Interviewer: A tryptophan juts from a helix at this site on YtcD, a putative HTH-type transcriptional regulator from Streptomyces. The binder is an antibody Fv, with heavy (HC) and light (LC) chains each numbered sequentially.

Target: MAHRRHDPNVCGVTAAIAVIEGKWKTTLLWLLESGPHRPAELRRKAPGLTEKVLTQALREMEADGLVDRRVYDVLPLKTEYALTAFGRELAEALSPLSDWGHRRLDRLAGPEAAVRTAS

Starting Fv: VH: QVQLVESGGGVVQPGRSLRLSCAASGFTFSYYAMHWVRQTPDRGLEWVAIITGELGVIFYADSVKGRFTISRDNYKNTLYLQMNSLRAEDTAVYFCARLRLYSYFNSNSGYWGQGTLVTVSS VL: DIQMTQSPSTLSASVGDRVTITCRASQSIYSRLAWYQQKPGKAPKLLIYKASNLQTGVPSRFSGSGSGTEFTLTISGLQPDDFVTYYCLQYIGSSTFGQGTKVEIK

Co-folded model of the target and the binder:
């Protein structure tokens, strides 16, 4: 068995962060949670997301086992992306981390008001 | 104190347009997703749209897709709803809100504006 | 949009009763369901998120259960302040409120 996939010296948190790194991957997980999307649909919901960035992010997420690419044999060619069961497990695992992050943002709302008055 | 203040409501004829505004204060506006929700006595609460903070990801309810546009100005701390092709069924009190939705929004549950009334009638 | 069917529309009960309100989704929403309470003239208040998680500051007589397409809010030992309106909200992607349940005395 290859030690790369189960390296006892790799922190599980570090391994998990590696698959969601970048500007858009957590947002793509969120968008796909509601169901399959064509790439054009993802871009319409995320106006700052370019085709190049989306294509690269989806390829990486597919390689990490988070999404499946579905190609339908129709004209014009229809391609959709959907979360895998493993991708959905990751989305669920991010929920407590997101809860912590929102509590941090709430603390910044208080300190931000103080920072504005201090400057 | 978190404050959300809606404005721009009024009486309009069907087919016309209105733009609602929501002035936000007391929190870092750009960090939070913002929502429009409307309410009538007979239909209760109806979610209308979301726009996320810095990335500006948008969802609409099916009933308003293609007619309404949600937007935000993070510099002015203001949320907008452009409502085109208004119909009688769009008559409601419109709230802006910082709601608890997906896992990003745990702390959003208690912050609603006072609402602004939109009446669409001939 | 995902349809949310909330039942009953109106529920009559007495102080101290245990009551149950149900929401059914037209497709799986996994655990992405919230319960809100709304008093007349007030903004809605979050009670339960992720189907079963009690929001901070909400009394323990409120509880939520379910996953997939069927969800339940239970209020054990109704108090005078609980005779108000309740809504479920699905939040997987876009959002949909249920039609609401008015809990009335008697």
């Amino acid at each position: 068995m290859a030690h790369r996939r189960h390296d006892p010296n790799v922190c599980g948190v570090t391994a998990a962060i590696a698959v969601i790194e970048g500007k858009w991957k957590t947002t793509l997980l969120w968008l796909l949670e509601s169901g399959p999307h064509r790439p054009a649909e993802l871009r319409r919901k995320a106006p700052g997301l370019t085709e190049k960035v989306l294509t690269q992010a989806l390829r990486e997420m597919e390689a990490d086992g988070l999404v499946d690419r579905r190609v339908y044999d129709v004209l014009p060619l229809k391609t959709e992306y959907a979360l895998t069961a493993f991708g959905r497990e990751l989305a669920e695992a991010l929920s407590p981390l997101s809860d912590w992050g929102h509590r941090r943002l709430d603390r910044l709302a208080g300190p931000e008001a103080a920072v504005r008055t201090a400057s | 104190q978190v404050q959300l203040v809606e404005s721009g409501g009024g009486v309009v004829q069907p087919g016309r347009s209105l733009r609602l505004s929501c002035a936000a204060s007391g929190f870092t506006f750009s960090y939070y997703a913002m929502h429009w929700v409307r309410q009538t006595p007979d239909r209760g609460l109806e979610w209308v749209a979301i726009i996320t903070g810095e990335l500006g990801v948008i969802f609409y309810a099916d009933s308003v897709k293609g007619r309404f546009t949600i937007s935000r100005d993070n510099y002015k701390n203001t949320l907008y709803l452009q409502m085109n092709s208004l119909r009688a069924e769009d008559t409601a009190v419109y709230f802006c809100a910082r709601l608890r939705l997906y896992s990003y929004f745990n702390s959003n549950s208690g912050y609603w504006g006072q609402g602004t009334l939109v009446t669409v009638s001939s | 949009d995902i349809q949310m069917t909330q039942s009953p529309s109106t529920l009559s009960a007495s102080v101290g009763d245990r009551v149950t309100i149900t929401c059914r989704a037209s497709q799986s929403i996994y655990s992405r369901l919230a319960w809100y309470q709304q008093k007349p003239g007030k903004a809605p208040k979050l009670l339960i998120y992720k189907a079963s998680n009690l929001q901070t500051g909400v009394p323990s007589r409120f509880s939520g259960s379910g996953s997939g397409t069927e969800f339940t809010l239970t209020i054990s030992g109704l108090q005078p302040d609980d005779f108000v309106t309740y809504y479920c909200l699905q939040y997987i992607g876009s959002s949909t409120f249920g039609q609401g349940t008015k809990v009335e005395i008697k």

Designer: Every structure and outcome here is a computed prediction, with no laboratory measurement behind it. Initially, HC I50, T52, V57, F59 and Y102 surround that tryptophan, target W30, while LC R32 pairs with target E33 and E92.

Interviewer: What do HC Y104W, LC S31L and LC I92T do?

Designer: The predicted effect is negative. In CDR-H3, the tyrosine only grazes target T26 and T27, whereas tryptophan reaches a hydrophobic patch including L29, W30, A91 and L94. LC 31 stays peripheral, but LC T92 gives up isoleucine's packing against target E33 and S34, which may outweigh that gain.

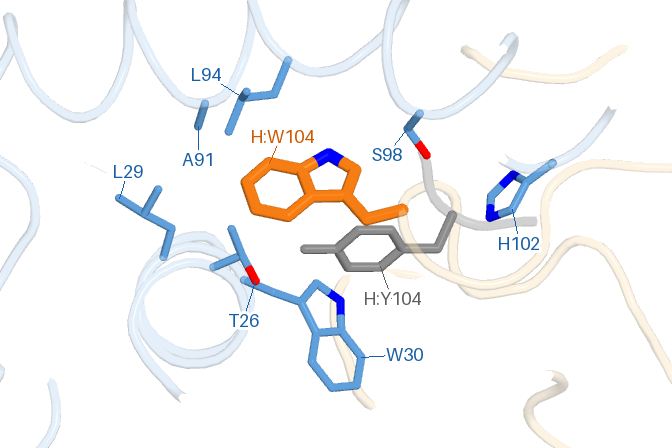
HC Y104W is shown with the old side chain gray, the new orange, and target residues including L29, W30 and L94 blue. Here and below, any dashes link polar atoms that lie close in one sampled model; some don't hold up in repeat predictions, and the text doesn't count them.

Interviewer: And HC L55I and V57F with LC G93L?

Designer: They are predicted to be severely damaging. In the parent sequence's CDR-H2, L55 meets target K23 and W24, and V57 meets W30 and A46; LC G93 skims target S34. The mutant cannot be placed reliably, so crowding is only a guess.

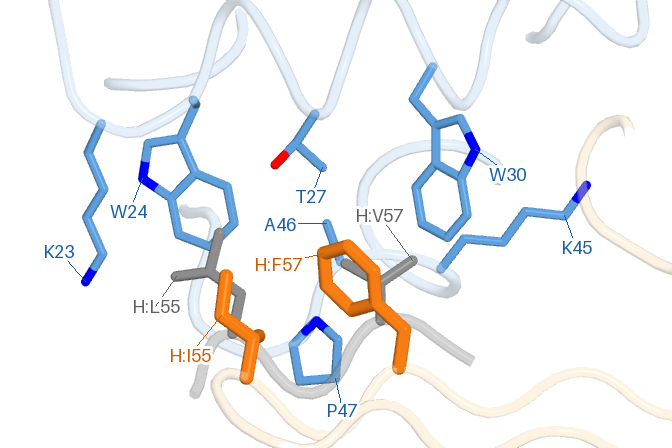
HC V57F and L55I appear with target K23, W24, W30 and A46.

Interviewer: What about HC S107G with LC Y30Q and I92K?

Designer: Predicted affinity is far lower. HC S107 hardly reaches target H102, but LC Y30 hydrogen-bonds to target R88 and LC I92 rests against E33 and S34. Losing those contacts may matter, though there is no dependable pose to inspect.

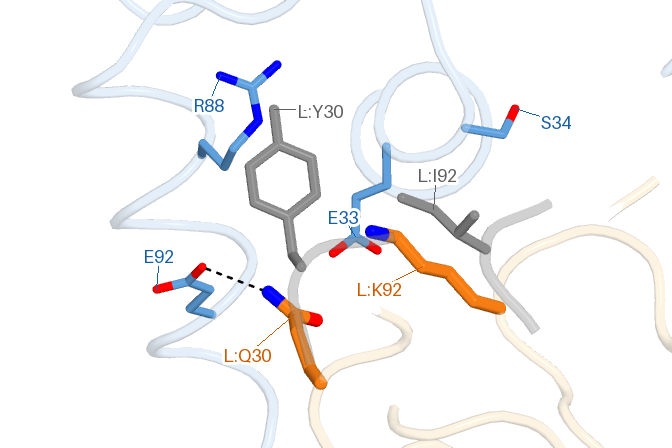
LC I92K and Y30Q appear with target E33, S34 and R88.

Interviewer: How do HC S103G and Y104F fare with LC I92L?

Designer: The modelled interaction gets stronger, making this the parent sequence. HC F104 settles against target L29, W30, A91 and L94, its backbone hydrogen-bonding to E33 and S95. LC L92 keeps its packing and adds a backbone bond to target W30, although HC R98 loses its salt bridge to D106. HC 103 still makes little contact, but glycine's flexibility may help seat the ring. No substitution can take sole credit.

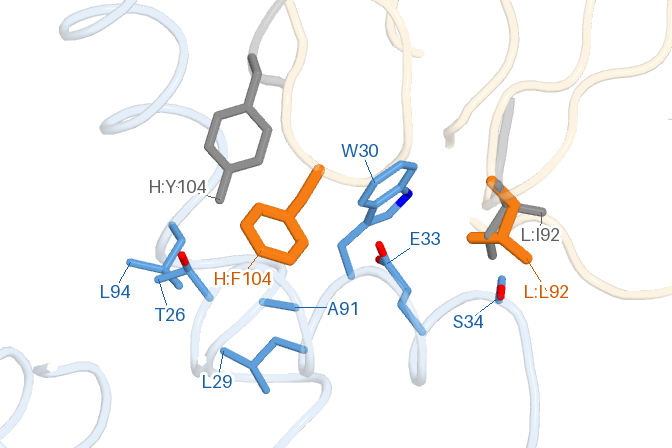
HC Y104F and LC I92L appear near target L29, W30 and E33, with the old binder overlaid on the new pose.

Interviewer: Suppose HC V57I accompanies the reversions HC G103S and LC L92I?

Designer: That is predicted to be deleterious. HC I57 trades target L31 for T27, and HC S103 gains a hydrogen bond to E33. However, backbone bonds from LC 92 to target W30 and HC I58 to K45 disappear, as does HC F105's contact with W30, plausibly costing more.

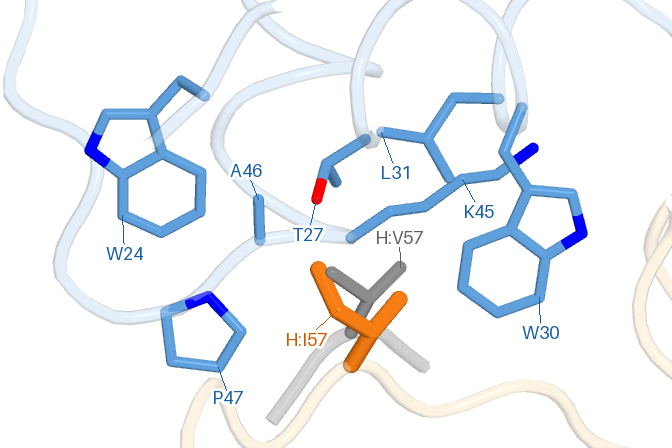
HC V57I appears with target T27, W30, L31 and A46.

Interviewer: What does HC R100F do alone?

Designer: It is predicted to be neutral and is not kept. Either side chain lies against target H102, suggesting that this CDR-H3 contact needs no charge.

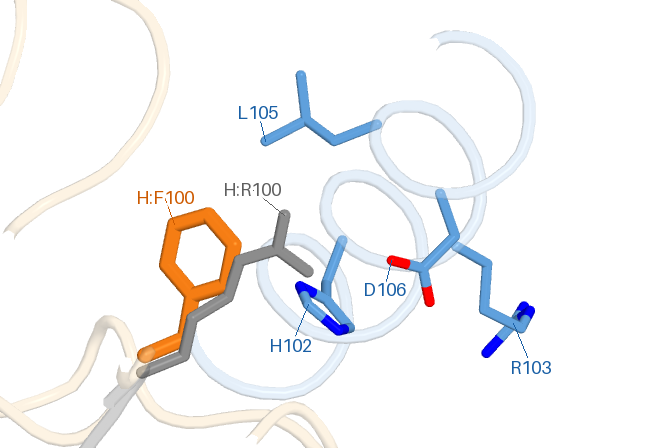
HC R100F appears with target H102 and D106.

Interviewer: And HC I58L, in CDR-H2?

Designer: Predicted affinity is higher, so it joins the parent sequence. The backbone hydrogen bond to target K45 persists, and leucine also reaches P47. Branching farther from the backbone probably suits that nonpolar ring.

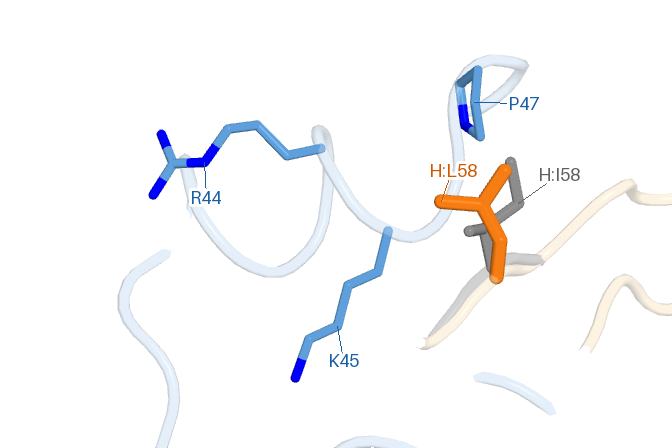
HC I58L appears with target R44, K45 and P47.

Interviewer: What follows from HC F59Y and N106K?

Designer: The modelled interaction gets much weaker. HC Y59 retains contact with target W30, L31 and K45, perhaps burying its hydroxyl unfavorably. HC K106 exchanges a hydrogen bond to target S95 for contact with D99, and HC F105 leaves W30. Either substitution could be responsible.

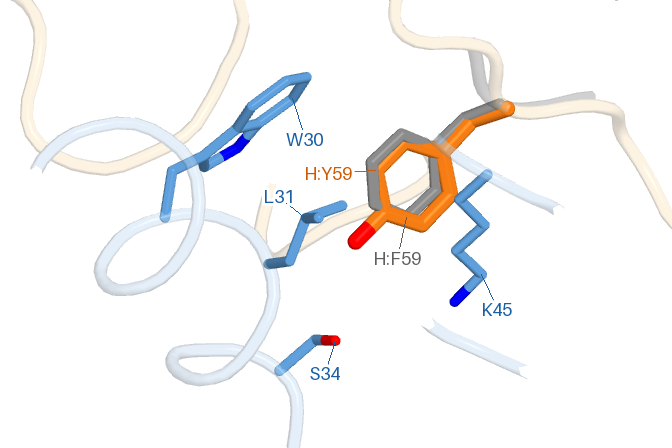
HC F59Y appears with target W30, L31 and K45.

Interviewer: How about HC Y31F and S107A?

Designer: Predicted affinity is essentially unchanged, and the parent sequence stays. In CDR-H1, phenylalanine keeps target L105 and adds L108, while HC A107 largely relinquishes H102. These changes may cancel.

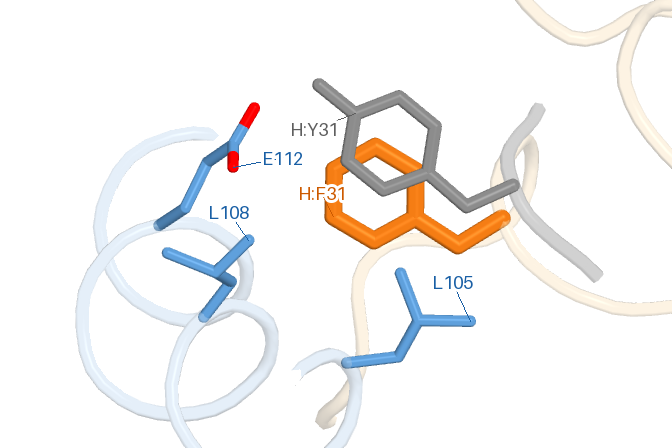
HC Y31F appears with target L105 and L108.

Interviewer: And HC E54I, G56N and N106P?

Designer: This mutant's predicted effect is negative. HC 54 and 56 make little or no contact either way. Proline cannot reproduce asparagine's hydrogen bond to target S95 and may distort CDR-H3, where F105 loses target W30.

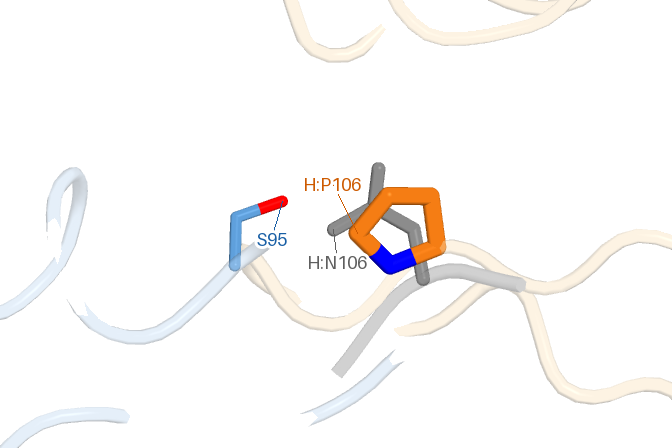
HC N106P appears with target S95.

Interviewer: What happens with HC Y31P and F105G?

Designer: They are predicted to be tolerated, with no gain to carry forward. HC 31 loses target L105, and HC 105 loses T26 and W30. A new salt bridge from LC K50 to target D99 may compensate.

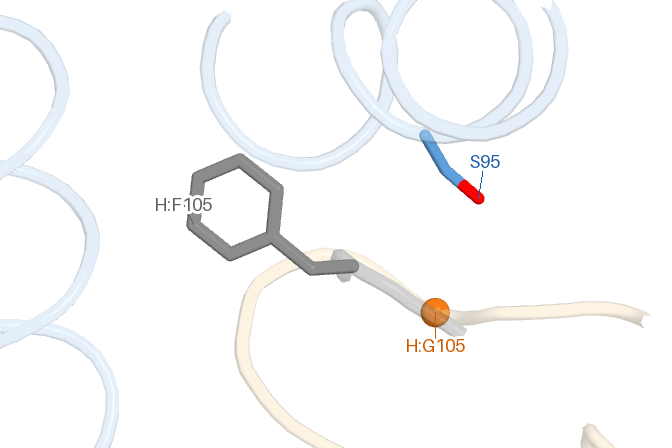
HC F105G appears near target S95, with the old binder overlaid on the new pose.

Interviewer: And HC R100K and F104N with LC Y30R?

Designer: Predicted affinity is lower. HC K100 keeps arginine's salt bridge to target D106 but loses H102. LC R30 swaps tyrosine's hydrogen bond to target R88 for salt bridges to E33 and E92. The likeliest cost is small, polar HC N104, which vacates the hydrophobic patch.

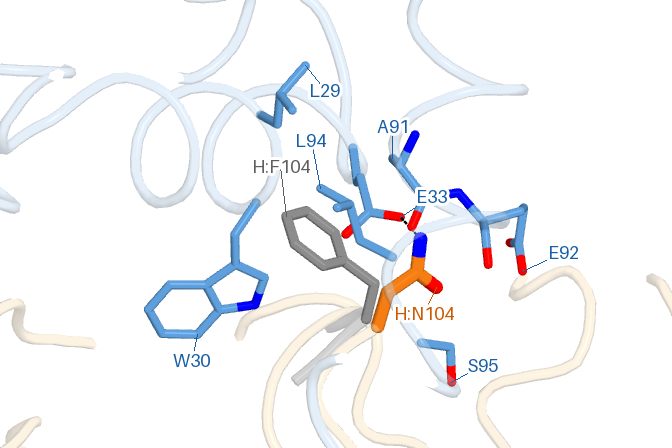
HC F104N appears with target L29, W30, A91 and L94.

Interviewer: What of HC V57N and Y102F?

Designer: The predicted effect is strongly negative. Both original residues touch target W30, so a polar replacement for valine may suit it poorly. Without a trustworthy pose, the contacts cannot settle the cause.

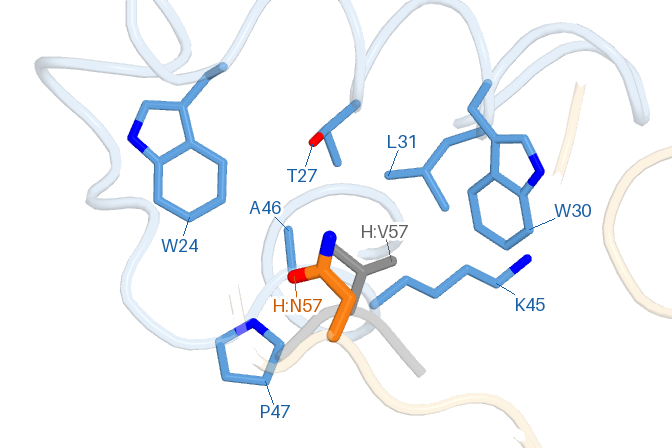
HC V57N appears with target T27, W30, L31 and A46.

Interviewer: How does HC L55G do with LC Y30R?

Designer: The pair is predicted to be advantageous and enters the parent sequence. In CDR-L1, arginine again replaces the bond to target R88 with bridges to E33 and E92, despite R88's nearby positive charge. HC G55 abandons target K23 and W24, while HC I50 gains W30 and CDR-H1 reaches A109.

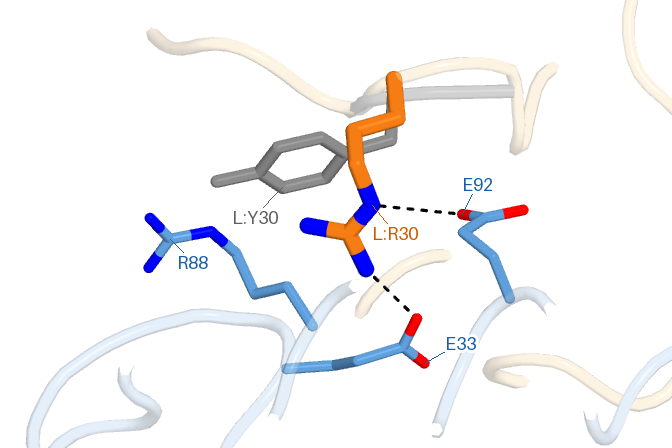
LC Y30R appears with target E33, R88 and E92.

Interviewer: And the reversion HC G55L alone?

Designer: The modelled interaction gets weaker, so glycine itself contributes. Leucine recovers target K23 and W24, but HC I50 loses W30 and HC F104 loses its packing against E33. Glycine may let the central contacts settle better.

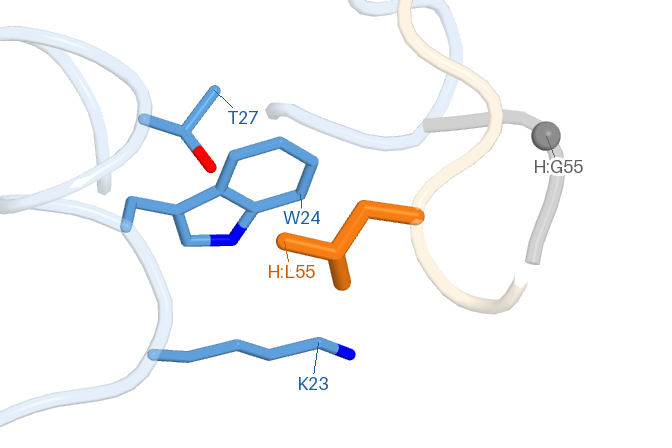
HC G55L appears near target K23 and W24, with the old binder overlaid on the new pose.

Interviewer: Which design leads overall?

Designer: The one carrying HC L55G, I58L, S103G and Y104F with LC Y30R and I92L. Its predicted affinity is far higher than the starting design's, and its interface is confidently modelled.

Final Fv: VH: QVQLVESGGGVVQPGRSLRLSCAASGFTFSYYAMHWVRQTPDRGLEWVAIITGEGGVLFYADSVKGRFTISRDNYKNTLYLQMNSLRAEDTAVYFCARLRLYGFFNSNSGYWGQGTLVTVSS VL: DIQMTQSPSTLSASVGDRVTITCRASQSIRSRLAWYQQKPGKAPKLLIYKASNLQTGVPSRFSGSGSGTEFTLTISGLQPDDFVTYYCLQYLGSSTFGQGTKVEIK

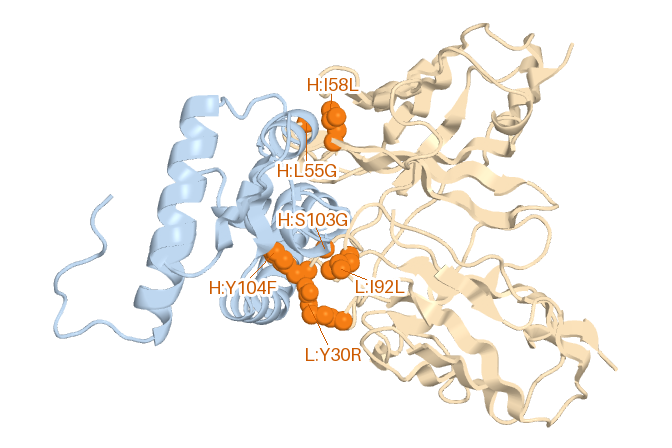
The whole complex shows the target pale blue, the binder pale orange, and side chains differing from the start as orange spheres.

Interviewer: What does this target want from a binder?

Designer: The predictions favor a largely nonpolar collar around target W30, including HC I50, V57, F59 and Y102, with HC F104 in the neighboring hydrophobic patch and LC L92 against E33 and S34. They favor arginines at LC 30 and 32 facing target E33 and E92, and a hydrogen bond from HC N106 to S95. Among the gains, only leucine at HC 58 and glycine at HC 55 have individual support.

They disfavor leucine at HC 55 and, judging from combined substitutions, larger or polar residues at HC 57, tyrosine at HC 59, and small polar or charged replacements such as HC N104, LC T92 and LC K92. Extra contact at the rim seems worthwhile only if the packing around target W30 survives.